# Designing a minibinder against a Comamonas cytoskeletal protein

The starting design is a 69-residue minibinder that rests a helix and a three-stranded sheet against the C-terminal stretch of its target, a polymer-forming cytoskeletal protein from Comamonas. All structures here are computed, and each gain or loss in binding is a prediction rather than a measurement.

Target sequence: MSTFEIDFQEQNIRARVPAGSELTGSIAYSTGLLLEGKVSGNLQLNGSLVLLQSGHLDGMVEIHGDAYVLGQMSVEKALIHGVLHIGTGAAVSGFVQARDFQLHAGADVSASLNRLT

Starting design: RRRLRELERRLWRELVRAFFPQGNPEYVPSFEPLDEDERRFRLEAAYGGRRYRFVYDADEDNFELVGSR

The end of the binder's helix meets the target's strand around Phe101 and Leu103, while the binder's third strand pairs with the target's strand around Leu113. The first and second strands reach the target loop in between, from His104 to Ala111. Every target residue discussed is numbered above 80, so lower numbers always belong to the binder.

Each design is compared with the baseline, the best design up to that point.

## The sheet edge and the end of the helix

The first design combines Tyr52Glu, Glu64Ala and Leu65Lys, and the result is a large predicted loss. In the baseline, Tyr52 on the second strand lies against the target's Leu103 and hydrogen-bonds to the Ala107 backbone. On the third strand, Glu64 bonds to Ser112, and Leu65 meets Leu113 through both backbone and side chain. The variant has no reliable pose. Putting charges against nonpolar leucines is a plausible cause, but the mutations cannot be separated.

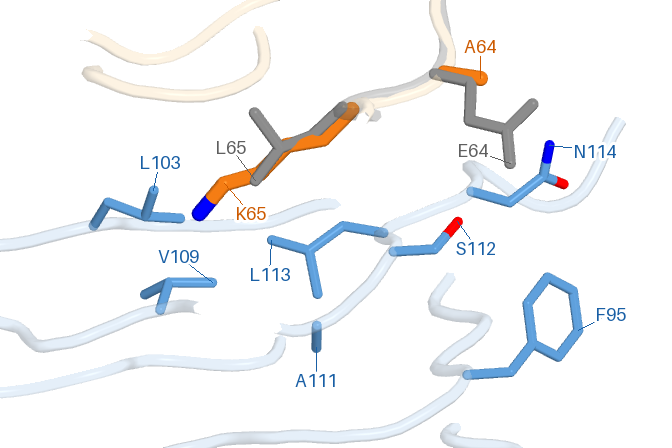
Leu65Lys and Glu64Ala laid onto the earlier pose near Ser112, Leu113 and Asn114, with old side chains gray, new ones orange and target residues blue. Here and below, any dashes link polar atoms that lie close in one sampled model; the text goes by what most predictions agree on, which may be fewer bonds.

Ser68Asn, in the binder's C-terminal loop, gives a predicted gain. Serine hydrogen-bonds to the backbone of the target's Val109, whereas asparagine rests against Ser110 and pairs with it backbone to backbone. Nearby, the Gly67 backbone picks up a bond to Ser112 as Glu64 loses its own. The tail may now continue the strand pairing more effectively. Asn68 joins the baseline.

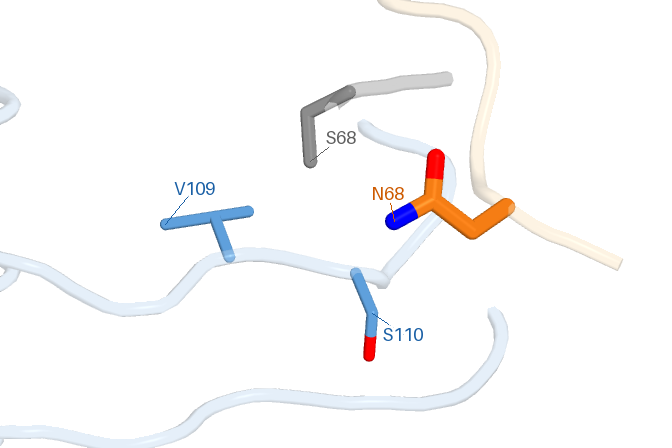
Ser68Asn beside Val109 and Ser110, with the old binder laid onto the new pose.

Phe20Ser with Gly67Leu brings a large predicted loss. Phe20, on the helix, normally covers the target's Leu103, and Gly67 supplies that backbone bond to Ser112. Serine gives up the nonpolar cover, while leucine may crowd the tail. The variant cannot be placed with confidence, so either could be responsible.

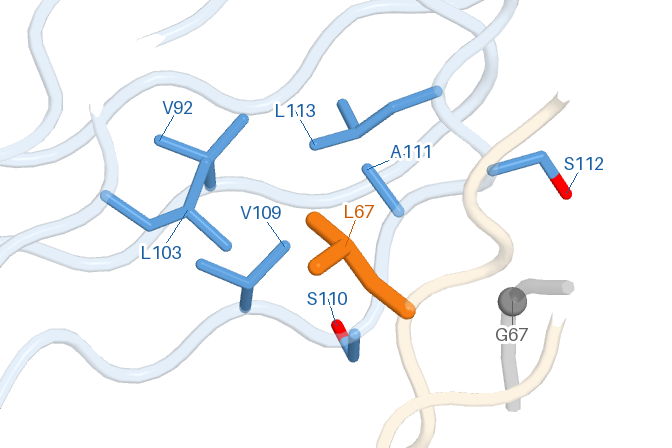
Gly67Leu laid onto the earlier pose, near Ser110, Ala111 and Ser112.

A large predicted loss also follows Phe19Ala with Leu65Asn. From the helix, Phe19 touches the target's Phe101, Leu113 and Arg115, and Leu65 also leans on Leu113. No dependable pose emerges. Shrinking one side chain and making the other polar probably strips nonpolar contact from the patch they share.

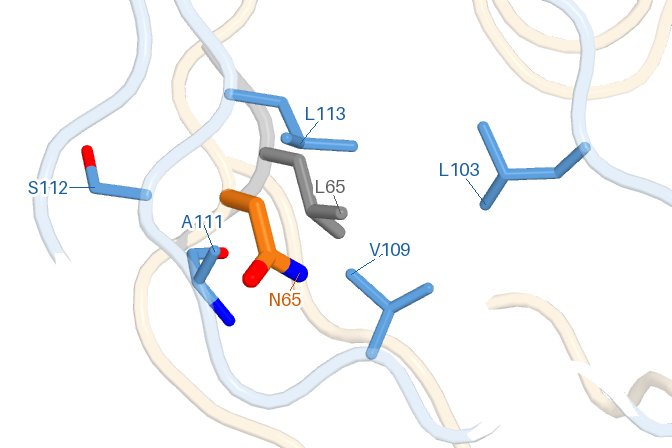
Leu65Asn with the target's Leu103, Val109 and Leu113.

Ala18Met and Phe19Lys together produce a large predicted loss. In the baseline, these helix residues make backbone hydrogen bonds to the target's Phe101 and Leu103, respectively, and Ala18 sits against Arg115. The new pose is uncertain. Methionine may be too bulky, or lysine may bring an unwelcome charge to the nonpolar patch.

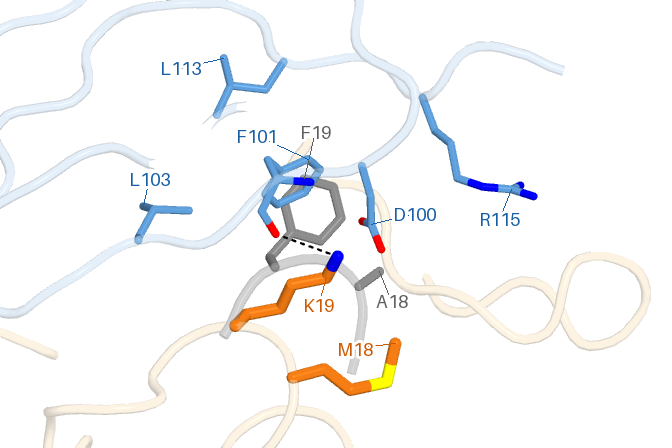
Phe19Lys and Ala18Met near Phe101, Leu103, Leu113 and Arg115.

Pro21Gln, in the loop after the helix, leaves predicted binding essentially unchanged. Proline rests against the target's Gln102, and glutamine does the same without adding a hydrogen bond. The baseline keeps proline.

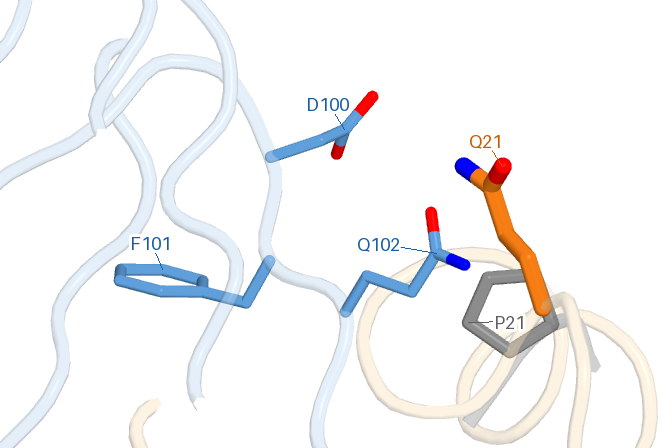
Pro21Gln beside Asp100, Phe101 and Gln102.

## Polar contacts around the rim

Combining Tyr56Phe, Asn62Ser and Glu64Asp leads to a large predicted loss. Tyr56, on the second strand, has no lasting target contact. On the third, Asn62 bonds to the target's Arg115 backbone and touches Thr117, while Glu64 lies against Asn114. Shorter side chains may fall short of these partners, or the missing tyrosine hydroxyl may matter to the fold. Without a trustworthy pose, the cause stays open.

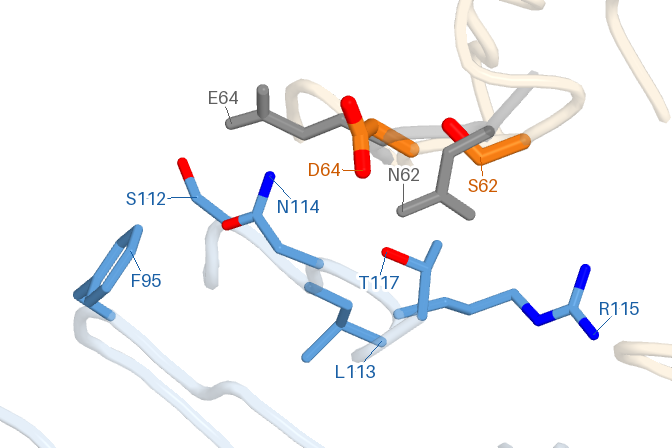
Glu64Asp and Asn62Ser near Ser112, Asn114, Arg115 and Thr117.

Arg50Lys with Asn62Asp yields a predicted gain. On the second strand, lysine keeps the salt bridge to the target's Asp108 but drops arginine's bond to the Ala107 backbone. Asp62 trades a bond to the Arg115 backbone for a salt bridge with that residue. Tyr52 also reaches Val109, while Ala18 loses its bond to Phe101 and Phe19 its contact with Arg115. The added charge pair is an attractive explanation, although this design does not isolate it. Both mutations are carried forward.

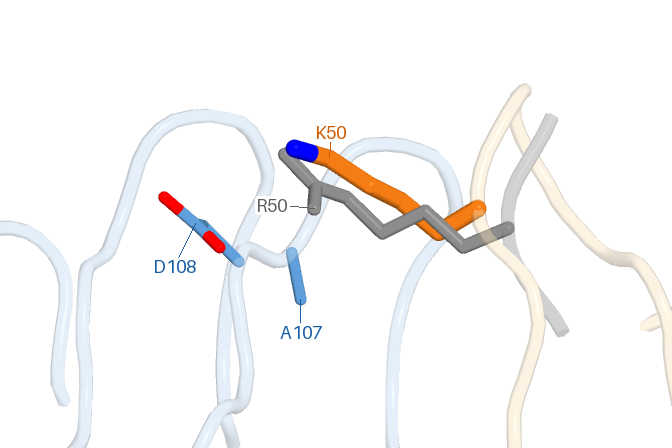
Arg50Lys with the target's Ala107 and Asp108.

On this new baseline, Pro21Gln gives a predicted gain. Glutamine still touches the target's Gln102, but now also hydrogen-bonds to the Phe101 backbone, which proline cannot do. The bonds from Ala18 to Phe101 and Glu64 to Ser112 return, Tyr47 gains a backbone bond to Gly106, and Gly67 lets go of Ser112. Since the same mutation was neutral earlier, its value seems to depend on the surrounding sequence. Gln21 is kept.

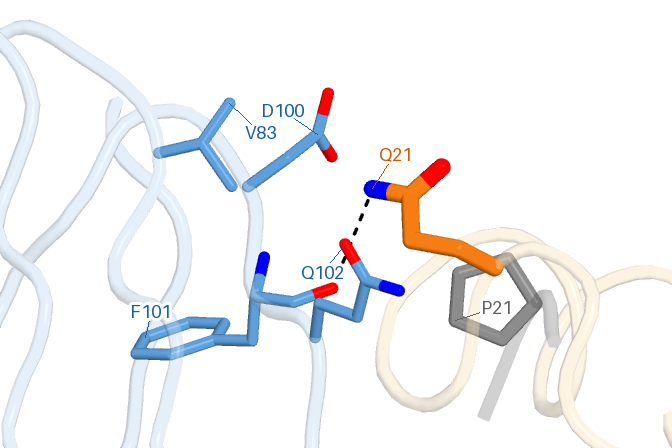
Pro21Gln near Val83, Asp100, Phe101 and Gln102.

## Positions away from the target

Arg13Pro, Ser30Gly and Glu60Ala together bring a predicted gain. Position 13 is in the helix and the others are in loops, and none touches the target consistently before or after. The contacts do not explain this result, and since proline usually disrupts helices, it makes a poor general rule. All three enter the baseline.

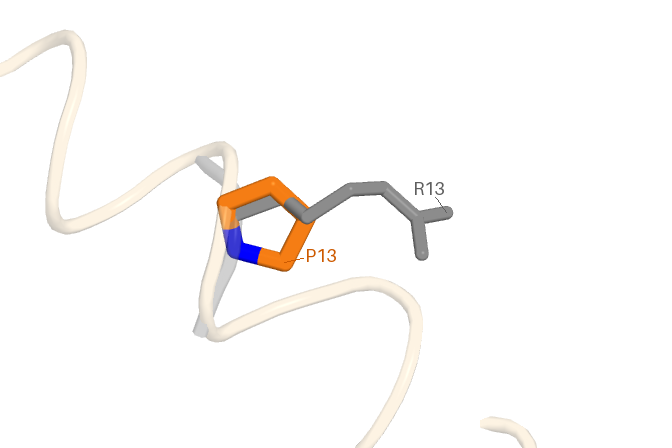
Arg13Pro, with no target residue close enough to be drawn.

## The target's loop and its flanking strands

Tyr47Val with Gly48Ala causes a large predicted loss. Tyr47, on the first strand, lies against the target's His104 and Ala105 and makes a backbone bond to Gly106. Valine retains only Ala105, and Ala48 lacks even glycine's faint contact with this loop. Gln21 loses its bond to Phe101, Lys50 leaves Gly106, and Gly67 replaces Glu64 in bonding to Ser112. These scattered changes suggest that the binder sits differently.

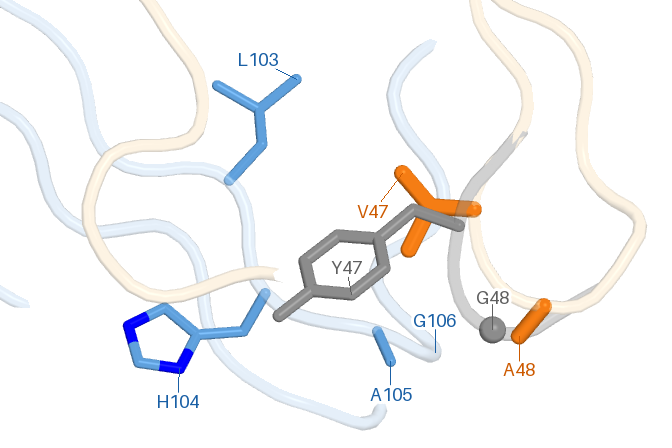
Tyr47Val and Gly48Ala beside His104, Ala105 and Gly106.

Lys50Arg makes no appreciable difference to predicted binding. Both side chains touch the target's Gly106 and form the salt bridge with Asp108, and arginine's extra bond to the Gly106 backbone brings no evident benefit. Either positive residue appears to serve, which points to Asn62Asp as the likelier source of the earlier paired gain. Lys50 stays.

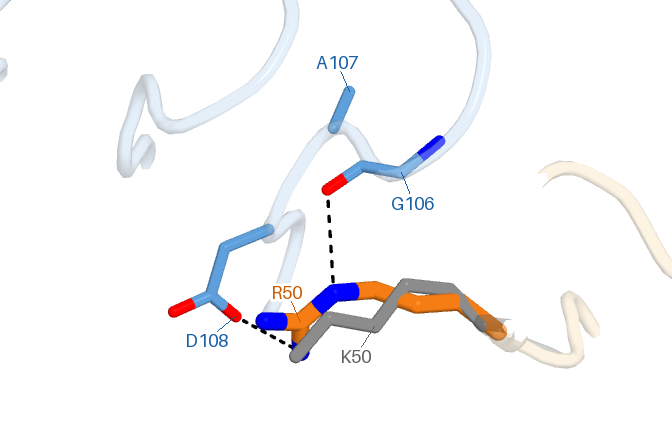
Lys50Arg with Gly106, Ala107 and Asp108.

Predicted binding also holds about level with the reversion Gln21Pro. Proline keeps the contact with the target's Gln102 but gives up the bond to Phe101, and the backbone bonds of Ala18 and Tyr47 disappear too. Gln21 remains in the baseline, though its advantage is evidently inconsistent. A visible hydrogen bond need not translate into a predicted gain.

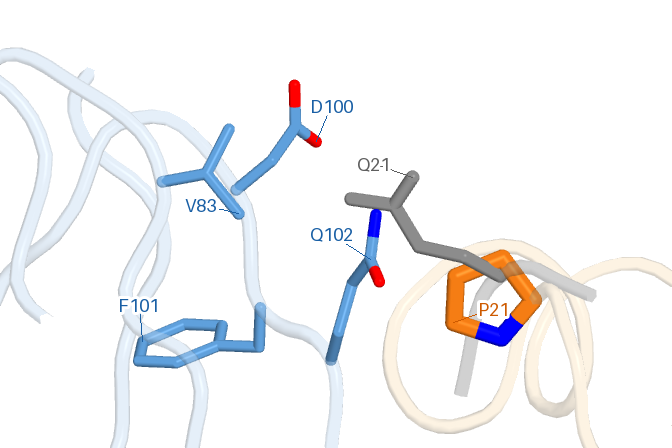
Gln21Pro near Asp100, Phe101 and Gln102.

Phe19Ile with Gln21Leu results in a large predicted loss. In the baseline, Phe19 spans the target's Phe101 and Leu113, and Gln21 bonds to the Phe101 backbone. The variant has no well-defined pose. Because position 21 tolerates proline, which also lacks that bond, suspicion falls on Phe19Ile: a branched side chain may be unable to replace the flat ring. An effect of Leu21 is not excluded.

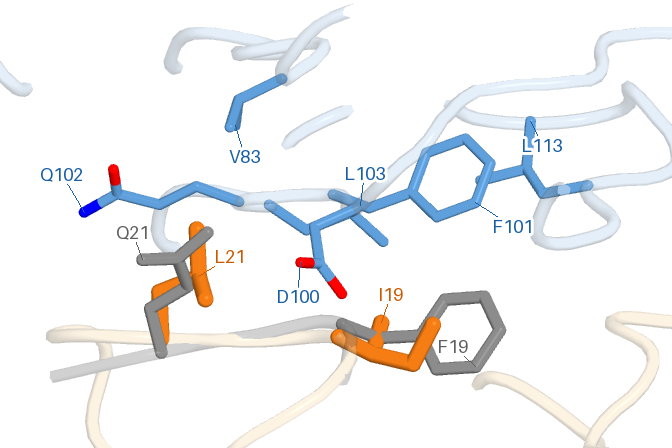
Gln21Leu and Phe19Ile laid onto the earlier pose, near Phe101, Gln102, Leu103 and Leu113.

For Asp62Tyr, Leu65Val and Gly67Thr, the outcome is a large predicted loss. Tyrosine cannot make Asp62's salt bridge with the target's Arg115, and valine has less reach than Leu65 toward Leu113. Threonine adds bulk where Gly67 only grazes Ser110, Ala111 and Ser112. Any of these could contribute, and the modelled pose is too uncertain to tell.

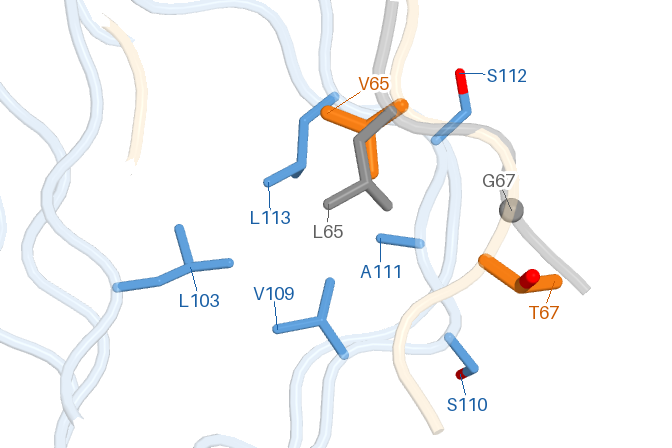
Leu65Val and Gly67Thr laid onto the earlier pose, along Val109 to Leu113.

Reverting the tail with Asn68Ser produces a large predicted loss. Asparagine's backbone pairing and contact with the target's Ser110 give way to hydrogen bonds with the Val109 backbone. Leu65 now touches Val109, while Tyr52 no longer does. Together with the earlier gain from Ser68Asn, this suggests that it matters which target residue the tail pairs with.

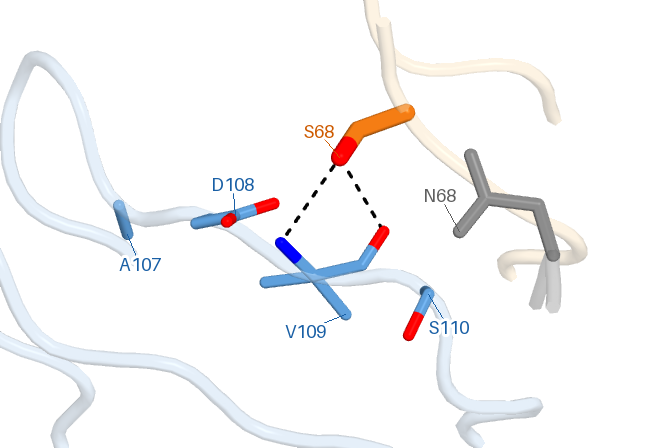
Asn68Ser near Asp108, Val109 and Ser110, with the old binder laid onto the new pose.

Tyr47Val by itself gives a large predicted loss. Valine again keeps the target's Ala105 but loses His104 and the bond to Gly106, and the same changes follow at Gln21, Lys50, Glu64 and Gly67. Gly48Ala is therefore not needed to account for the earlier loss. The long aromatic side chain probably helps seat the binder against this loop.

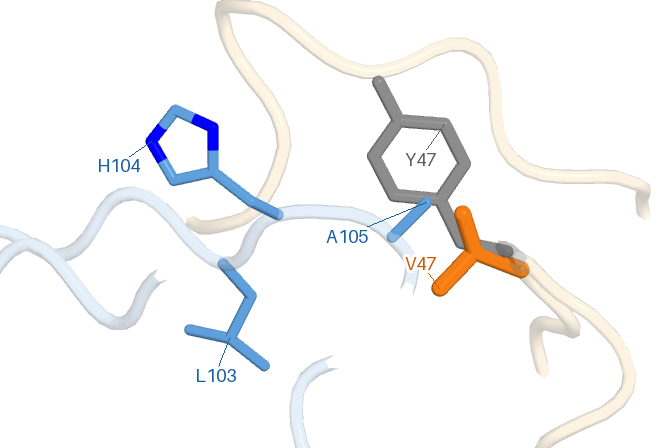
Tyr47Val beside Leu103, His104 and Ala105.

With Ala18Asp, at the end of the helix, there is a large predicted loss. Aspartate keeps the backbone bond to the target's Phe101 and even forms a salt bridge with Arg115, but it also lies close to the negatively charged Asp100. Tyr47 and Lys50 both lose their interactions with Gly106. Repulsion probably outweighs the new attraction, a reminder to check every charge around a position.

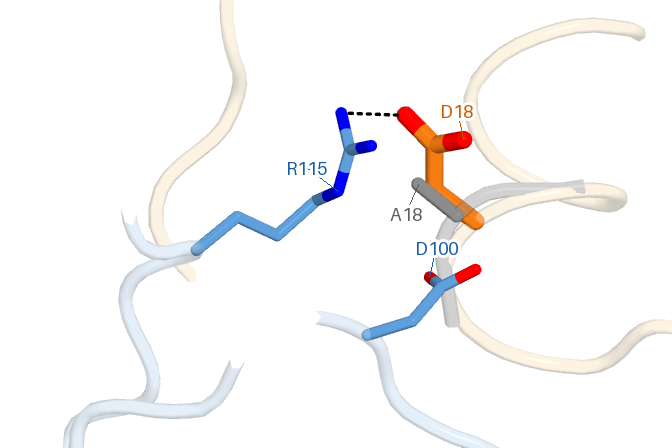
Ala18Asp with the target's Asp100 and Arg115.

## The whole interface

The best design is the baseline reached with Arg13Pro, Ser30Gly and Glu60Ala, which also carries Pro21Gln, Arg50Lys, Asn62Asp and Ser68Asn. It shows a large predicted gain over the start, and its interface is modelled with confidence.

Final design: RRRLRELERRLWPELVRAFFQQGNPEYVPGFEPLDEDERRFRLEAAYGGKRYRFVYDADADDFELVGNR

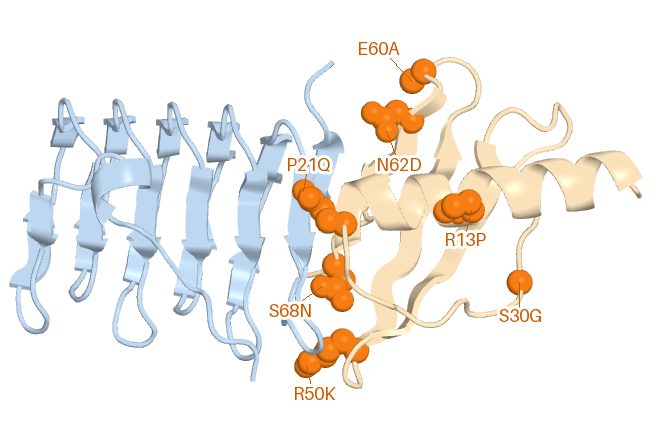
The final complex, with the target pale blue, the binder pale orange and side chains that differ from the start as orange spheres.

The predictions favor a nonpolar center, with binder residues Phe19, Phe20, Tyr52 and Leu65 covering the target's Phe101, Leu103, Val109 and Leu113. These positions were mutated only in combinations, so their individual importance is inferred. The evidence is more direct for tyrosine at 47, against His104 and Ala105, and for asparagine at 68, paired with Ser110.

Around that center, the predictions favor lysine or arginine at 50 facing Asp108 and, less certainly, aspartate at 62 facing Arg115. Position 21 accepts glutamine or proline, while Ala18, Glu64 and Gly67 are best left in place on present evidence. They argue against a negative charge at 18 beside Asp100, valine at 47, serine at 68, and smaller or polar replacements in the nonpolar center.